Mutations in a minibinder against a SiaC family protein

The target was a SiaC family regulatory phosphoprotein domain-containing protein from Bacteroidota.

Target sequence: MGGWNGTVGKTMGLDIIKIEPTRVTPQVLFLEGHLEIRGRSISENSTDFFRPLEDWVAAYVEQTEVRTRVVLAFDFINTASTKWVYAIVKRLAQYRNVHEMVSIEWYYEKGDEDQYELGQIIHSFIDCPFIFYETEQT

Starting binder: PAFEELSKKEKLEILARVFGYALKDYKGVKIIIVEVDDGYAVEIENLDDEEIREFLMTLFEGVINSN

This is the structural model for those sequences.
């Protein structure tokens, strides 16, 4: 592609990822401008689940130039999954003009200090814009 | 207060607590915070998953080695 001018925001080679949730894996929706992972992530096979997602994000940040909303809304998340979420956020932090182009929305239920602190930890290690949203207890 | 504003000890204790839930599937795992000359060291016992160990140690060492 000799005419990219380096930054054309087209994702012609990237398929939309849509994954329905299970008891142990989250719901996923990845498309241009909107990346979303929500629910429970407690599978022992986190690598098989998340590696394709990280690969998709790596390609996305290299091939696009669009404002991107990222929704991370976990009810429960194990350490293996957290390692992958951290890796995904780290890839998003490499986005050109990340402070204007990417917004990480970290959702946590009121009173869930561990989920809140997890988001704060990731934000402290990775220079990427975060917005924290408190939701009501269910 | 913001995580960045906490003391090193407080940060290490929070990391250990936050990740302790996820480590319950690894029977016998212990995270030990050791006070040493003007600092801290962290030891993780009985964790055989090298990728998870490396990830956790990256975070702990990031706190230990911060200014």
């Amino acid at each position: 592609m000799g005419g990219w001018n380096g930054t054309v925001g087209k994702t012609m080679g990237l398929d939309i990822i849509k994954i329905e949730p299970t008891r142990v894996t989250p719901q996923v929706l990845f498309l241009e401008g909107h990346l979303e992972i929500r629910g429970r992530s407690i599978s022992e096979n986190s690598t098989d689940f998340f590696r394709p997602l990280e690969d998709w994000v790596a390609a996305y940040v290299e091939q696009t130039e669009v404002r991107t909303r990222v929704v991370l809304a976990f009810d429960f998340i194990n350490t293996a999954s957290t390692k992958w979420v951290y890796a995904i956020v780290k890839r998003l932090a490499q986005y050109r003009n990340v402070h204007e182009m990417v917004s990480i929305e970290w959702y946590y239920e009121k009173g869930d200090e561990d989920q809140y602190e997890l988001g704060q930890i990731i934000h402290s290690f990775i220079d990427c814009p975060f917005i924290f949203y408190e939701t009501e207890q269910t | 207060p913001a995580f960045e504003e906490l003391s090193k000890k407080e940060k290490l204790e929070i990391l250990a607590r936050v990740f302790g839930y996820a480590l319950k599937d690894y029977k016998g795992v212990k995270i030990i915070i050791v006070e040493v000359d003007d600092g801290y060291a962290v030891e993780i016992e009985n964790l055989d998953d090298e990728e998870i160990r490396e990830f956790l140690m990256t975070l702990f060492e990031g706190v230990i080695n911060s200014n």

All structures and binding outcomes described here were predicted by computation, and none was measured.

Design 1. The starting binder took two mutations, Arg17 to Met in its first helix and Phe55 to Tyr in its second. Arg17 had formed salt bridges with the target's Asp114 and Glu117, while Phe55 had rested against target Thr82, Lys83 and Tyr86. Predicted affinity fell sharply, and the starting binder remained the current lead. The model found no reliable placement for the variant. Losing the charge or pushing a hydroxyl into a packed site could each have been responsible.

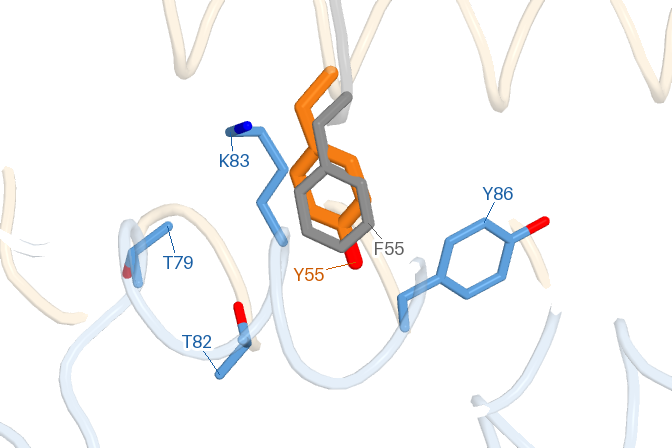
Phe55 to Tyr beside Thr79, Thr82, Lys83 and Tyr86, with the old side chain gray, the new one orange and target residues blue. In every panel, a dashed line is a polar contact in that particular model; some don't hold up in repeat predictions, and the text doesn't count them.

Design 2. Glu45 to Asp changed a strand residue with no stable target contact, and Phe55 to Leu replaced the ring lying against the target's Thr82, Lys83 and Tyr86. The pair came out far behind in the prediction, and its binding mode was uncertain. Position 55 was the likelier cause, since leucine offers less surface than a phenyl ring, although the mutations were not separated.

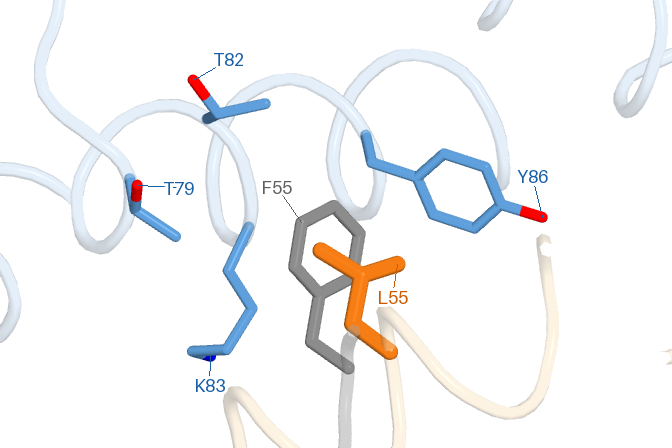
Phe55 to Leu, with target Thr79, Thr82, Lys83 and Tyr86.

Design 3. Ala2 to Ile, in the N-terminal loop, was combined with Tyr21 to Asn in the first helix. Ala2 had made no lasting contact, and Tyr21 had leaned on the target's Phe76. This design was predicted to bind much more tightly and became the current lead. Ile2 met target Gln120, and Asn21 hydrogen-bonded to target Asp114. The binder's Phe3 also reached Gln120 and its Val18 reached Asp114, while its Glu4 left target Ser124 and its Arg17 lost the bridge to Glu117. A small amide may have suited this acidic neighborhood better than a bulky ring, but either mutation could have supplied the gain.

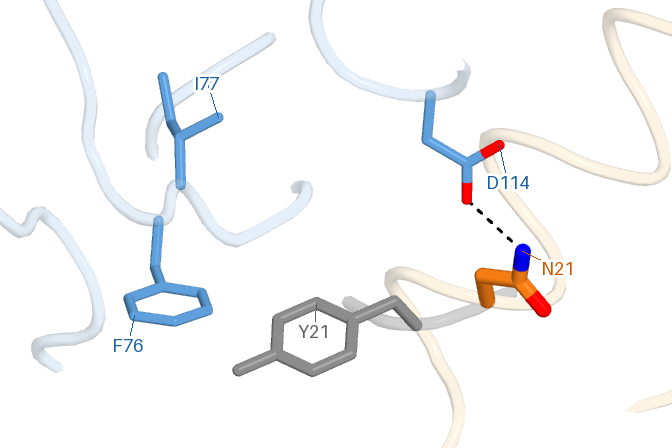
Tyr21 to Asn among target Phe76, Ile77 and Asp114.

Design 4. The single mutation Leu15 to Met altered a first-helix residue that had touched the target's Ile121. Computed binding went up, making this the current lead. Met15 kept Ile121 and added target Phe125, probably because its longer, flexible chain could span the hydrophobic patch. Nearby, the binder's Phe19 traded packing on target Thr79 and Thr82 for Ile121. Binder Glu4 and Ala22 picked up target Ser124 and Asn78, respectively, and Ile2 loosened from Gln120.

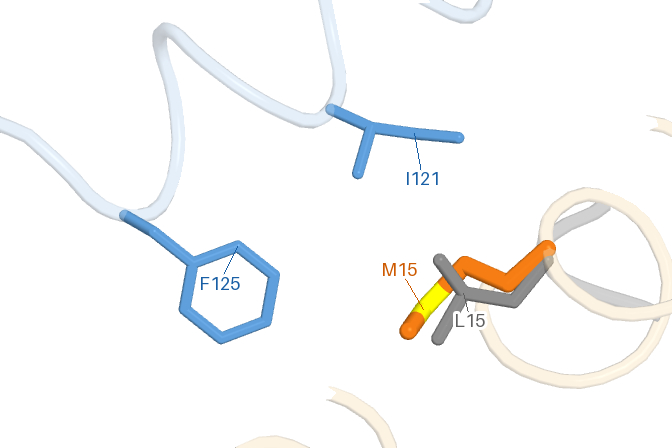
Leu15 to Met next to target Ile121 and Phe125.

Design 5. Four mutations came together: Glu4 to Asp, Arg17 to Tyr, Leu23 to Val and Phe55 to Ile. On the target, the old residues had contacted, in order, Ser124, Asp114, Thr79, and the patch of Thr82, Lys83 and Tyr86. By the model, the variant was far less likely to bind. No trustworthy complex emerged. The missing salt bridge and the loss of the ring at 55 were plausible causes, as was placing beta-branched residues in both helices.

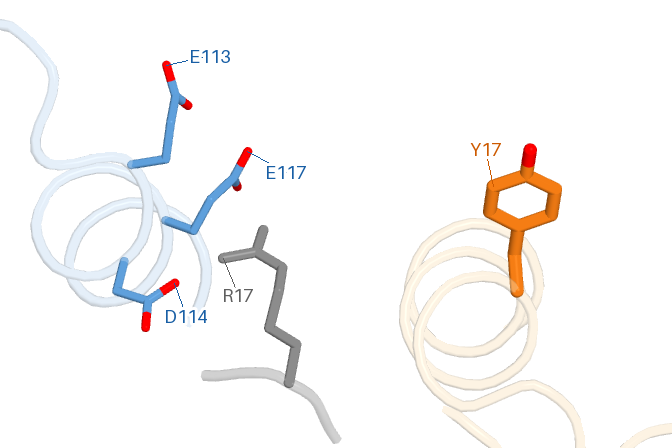
Arg17 to Tyr, overlaid on the earlier design's pose, near target Glu113, Asp114 and Glu117.

Design 6. This design carried Leu6 to Arg and Gly28 to Asn in loops, with Ala22 to Gly and Gly62 to Ala in the helices. Neither loop residue had engaged the target consistently. Ala22 had sat against target Asn78 and Thr79, hydrogen-bonding to the latter through its backbone, and Gly62 had grazed target Phe125. Predicted affinity increased, and all four mutations passed into the current lead. Arg6 formed a salt bridge with target Glu117, Ala62 packed against Phe125, and Asn28 stayed off the interface. Gly22 gave up the packing but kept the main-chain hydrogen bond to Thr79. The binder's Phe19 regained target Thr79 and lost Leu118, and its Glu4 left Ser124. The new charge pair and the methyl at 62 may both have helped, though neither was tested alone.

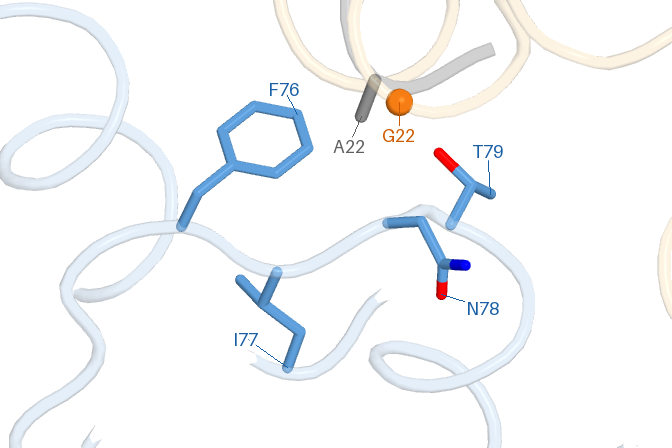
Ala22 to Gly alongside target Phe76, Ile77, Asn78 and Thr79.

Design 7. Tyr26 to Phe removed the hydroxyl from a binder loop residue with no persistent target contact. Computed binding was essentially unchanged, so the current lead kept tyrosine. Phe26 was no more engaged, suggesting that the hydroxyl mattered little to the interface.

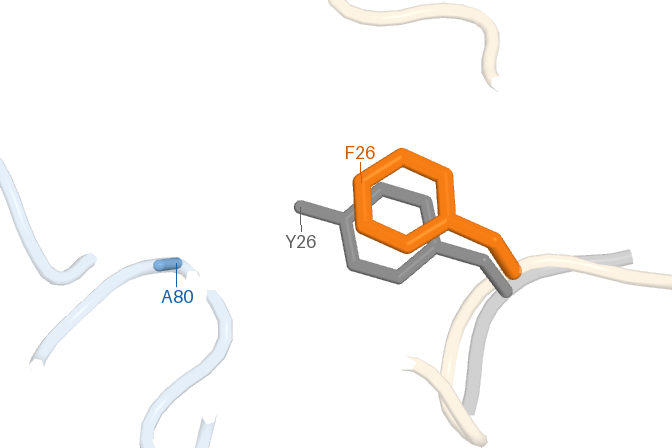
Tyr26 to Phe, with target Ala80.

Design 8. Ile2 to His was joined by three first-helix mutations, Arg17 to His, Phe19 to Ser and Leu23 to Asp. Ile2 had brushed the target's Tyr116 and Gln120, and Arg17 had paired with its Asp114. Phe19 and Leu23 had both covered target Thr79, with Phe19 also giving it a backbone hydrogen bond and touching Ile121. The variant was predicted to bind far more weakly and could not be placed with confidence. Putting polar groups at two hydrophobic contact positions probably hurt, and a mostly neutral histidine would have been a poor substitute for arginine.

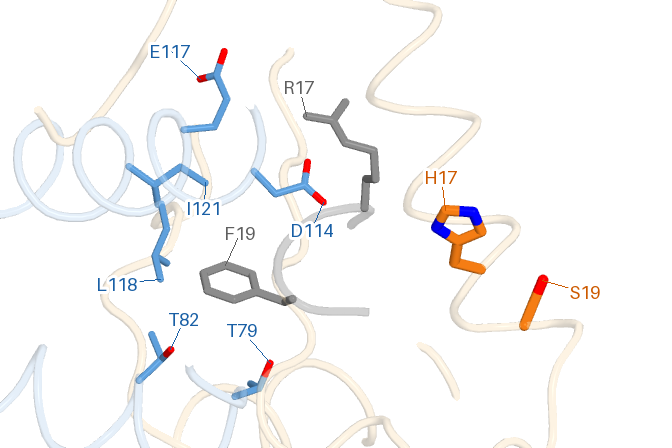
Phe19 to Ser and Arg17 to His, overlaid on the earlier pose, with target Thr79, Thr82, Asp114, Glu117, Leu118 and Ile121.

Design 9. The mutations were Phe3 to Ser, Val18 to Ala, Gly22 to Ala and Phe55 to Leu. Phe3 had lain across target Gln120, Ile121 and Ser124, and Val18 against target Asp114, Leu118 and Ile121. Gly22 had bonded to the target backbone at Thr79, and Phe55 had occupied its site by Tyr86. Computed binding dropped steeply, leaving no dependable pose. Three of these mutations trimmed hydrophobic side chains at the interface, so lost packing was a reasonable explanation.

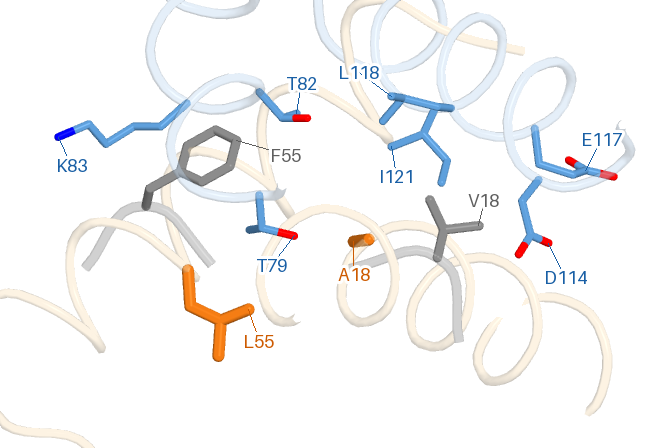
Val18 to Ala and Phe55 to Leu, overlaid on the earlier pose, with target residues including Thr82, Lys83, Leu118 and Ile121.

Design 10. Ile2 to Met changed the loop residue that had skimmed the target's Tyr116 and Gln120. It came out level with the current lead in the prediction and was not kept. Met2 touched the same residues just as lightly, as might be expected at the rim of an interface. Binder Glu4 recovered target Ser124, while Phe3 slipped off Gln120.

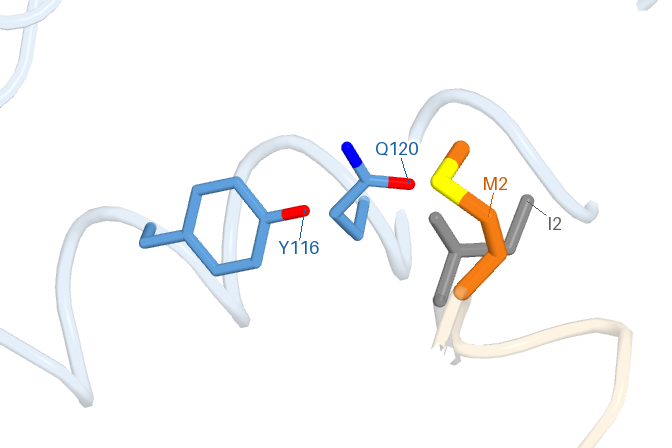
Ile2 to Met near target Tyr116 and Gln120.

Design 11. In the second helix, Ile52 to Ala accompanied Phe55 to Ile. Ile52 had contacted the target's Ala80, and Phe55 its Thr82, Lys83 and Tyr86. Predicted affinity decreased greatly. Ala52 now touched Lys83 instead of Ala80, and Ile55 held Lys83 and Tyr86 but missed Thr82. The binder's Phe19 also lost its packing on target Thr79, although Glu4 gained Ser124. The smaller side chains apparently left this target helix less well covered.

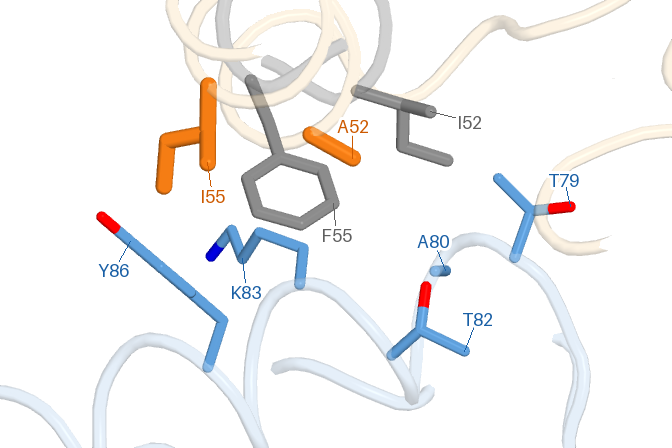
Phe55 to Ile and Ile52 to Ala facing target Thr79, Ala80, Thr82, Lys83 and Tyr86.

Design 12. Phe55 to Val was made alone, at the contact with target Thr82, Lys83 and Tyr86. The model rated this design much less likely to bind and gave it no convincing pose. Here the loss could be assigned to position 55. Designs bearing Tyr, Leu or Ile there had also fallen far behind, albeit with other mutations, so the site seemed to prefer a flat, fully nonpolar ring.

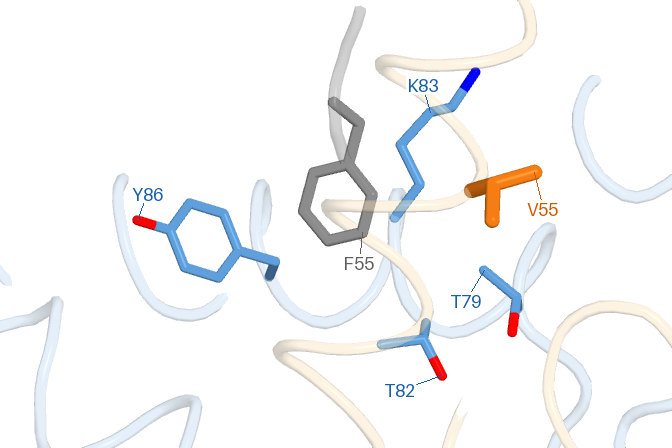
Phe55 to Val, overlaid on the earlier pose, with target Thr79, Thr82, Lys83 and Tyr86.

Design 13. Ile2 to Trp put an indole where the binder had made only glancing contact with target Tyr116 and Gln120. Predicted affinity stayed about the same, and the current lead stood. Trp2 settled against target Tyr116, Glu117 and Gln120. Binder Arg17 regained its bridge to Glu117, while Val18 lost Asp114. The added packing may have been offset, or may simply have counted for little at this edge.

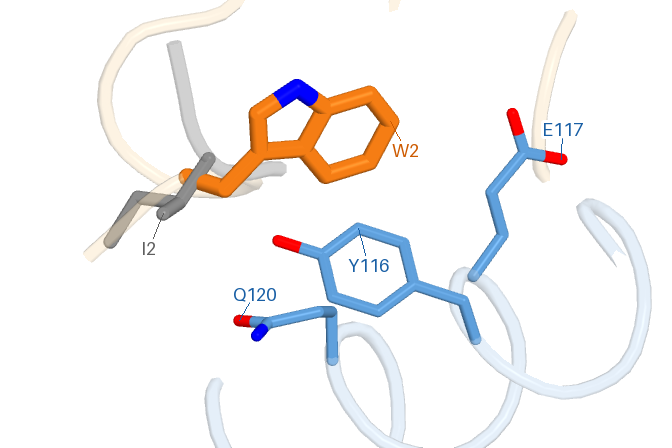
Ile2 to Trp beside target Tyr116, Glu117 and Gln120.

Design 14. Val18 to Ala and Gly22 to Ala lay a turn apart in the first helix. Val18 had nestled among the target's Asp114, Leu118 and Ile121, and Gly22 had shared a main-chain hydrogen bond with its Thr79. This design finished far behind in the prediction, without a well-defined complex. Earlier leads had tolerated alanine at 22, which pointed toward the loss of valine, though a cost from the restored methyl could not be excluded.

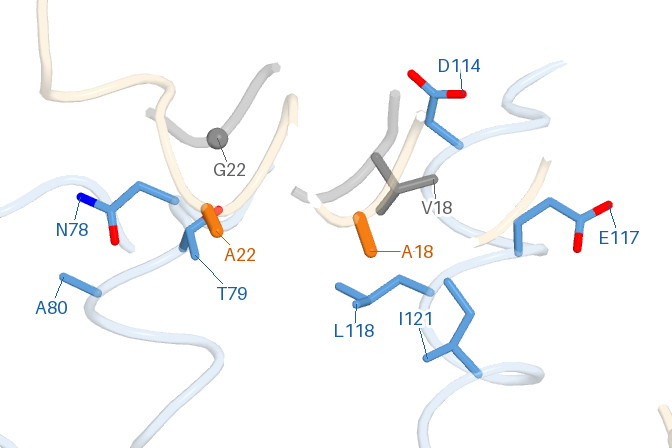
Val18 to Ala and Gly22 to Ala, overlaid on the earlier pose, with target residues including Asn78, Thr79, Asp114, Leu118 and Ile121.

Design 15. Val36 to Ile enlarged a binder loop residue that lay away from the target. There was no appreciable change in computed binding, and valine was retained. Ile36 likewise found no partner on the target, which probably explained the indifference.

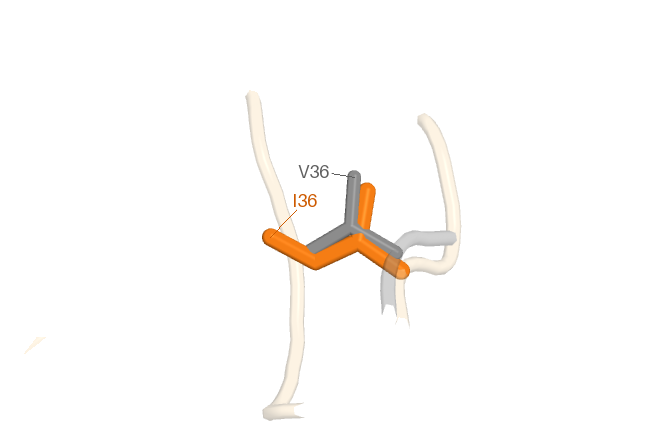
Val36 to Ile, with no target residue close enough to be drawn.

Design 16. Arg6 to Lys exchanged the loop residue that had formed a salt bridge with target Glu117. The variant was predicted to bind about as tightly as the current lead, which kept arginine. Lys6 only just reached Glu117. Either a nearby positive charge sufficed, or the bridge had contributed little.

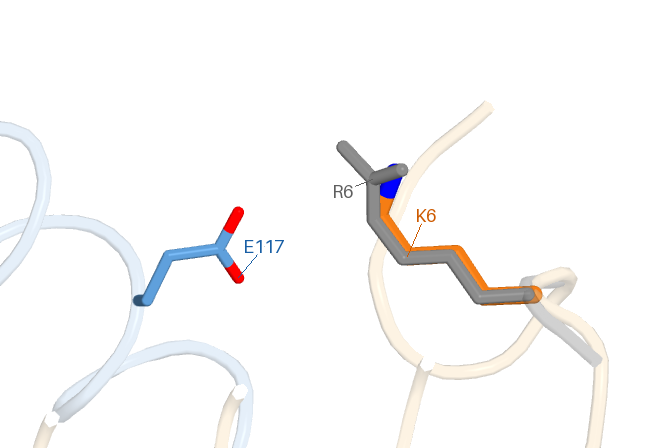
Arg6 to Lys near target Glu117.

Design 17. Glu51 to Asp shortened a second-helix side chain that had lain along the target's Lys83 and paired with its charge. Computed binding held roughly steady, and the mutation was not carried forward. Asp51 made only faint contact with Lys83, suggesting that this salt bridge was dispensable.

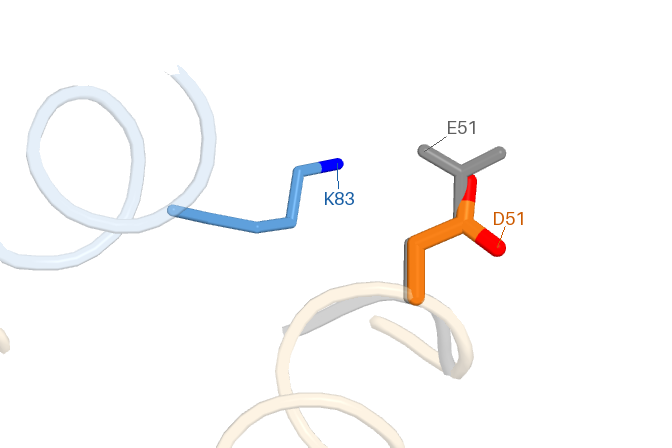
Glu51 to Asp near target Lys83.

Design 6 was the best overall, with a confidently modelled interface and predicted binding far above that of the starting binder. It carried Ala2 to Ile, Leu6 to Arg, Leu15 to Met, Tyr21 to Asn, Ala22 to Gly, Gly28 to Asn and Gly62 to Ala.

Final binder: PIFEERSKKEKLEIMARVFGNGLKDYKNVKIIIVEVDDGYAVEIENLDDEEIREFLMTLFEAVINSN

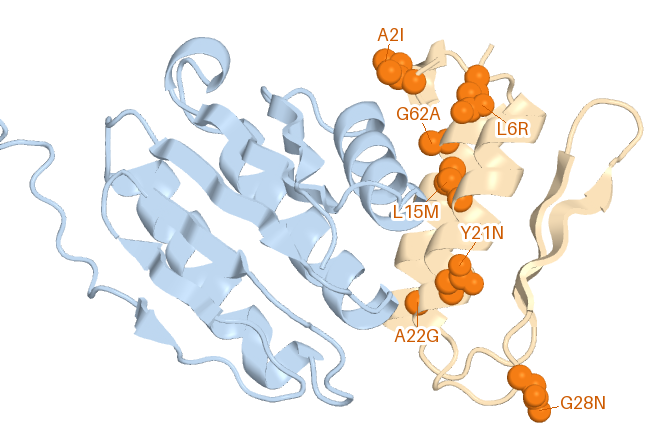
The whole final complex, with the target pale blue, the binder pale orange and side chains that differ from the start as orange spheres.

The predictions favored a binder that laid hydrophobic side chains across two helical stretches of the target. Against the stretch from Thr79 to Tyr86, the clearest preference was for phenylalanine at binder position 55, surrounded by Leu23, Ile52, Leu56 and Leu59. Against the target's Leu118, Ile121 and Phe125, methionine did better than leucine at binder position 15, and the binder's Phe3, Val18, Phe19, Ala62 and Val63 completed the cover.

Around that core, the favored binder offered Arg17 and the amide of Asn21 to target Asp114, and the backbone of Gly22 to target Thr79, although the evidence for these came only from combined mutations. The salt bridges from binder positions 6 and 51 tolerated shorter residues of the same charge, and the single substitutions at 2, 26 and 36 made little difference. The changes to avoid, by these predictions, were replacing Phe55 and, less certainly, shrinking Val18, removing the charge of Arg17, or putting small or polar residues in place of the other large hydrophobic contacts.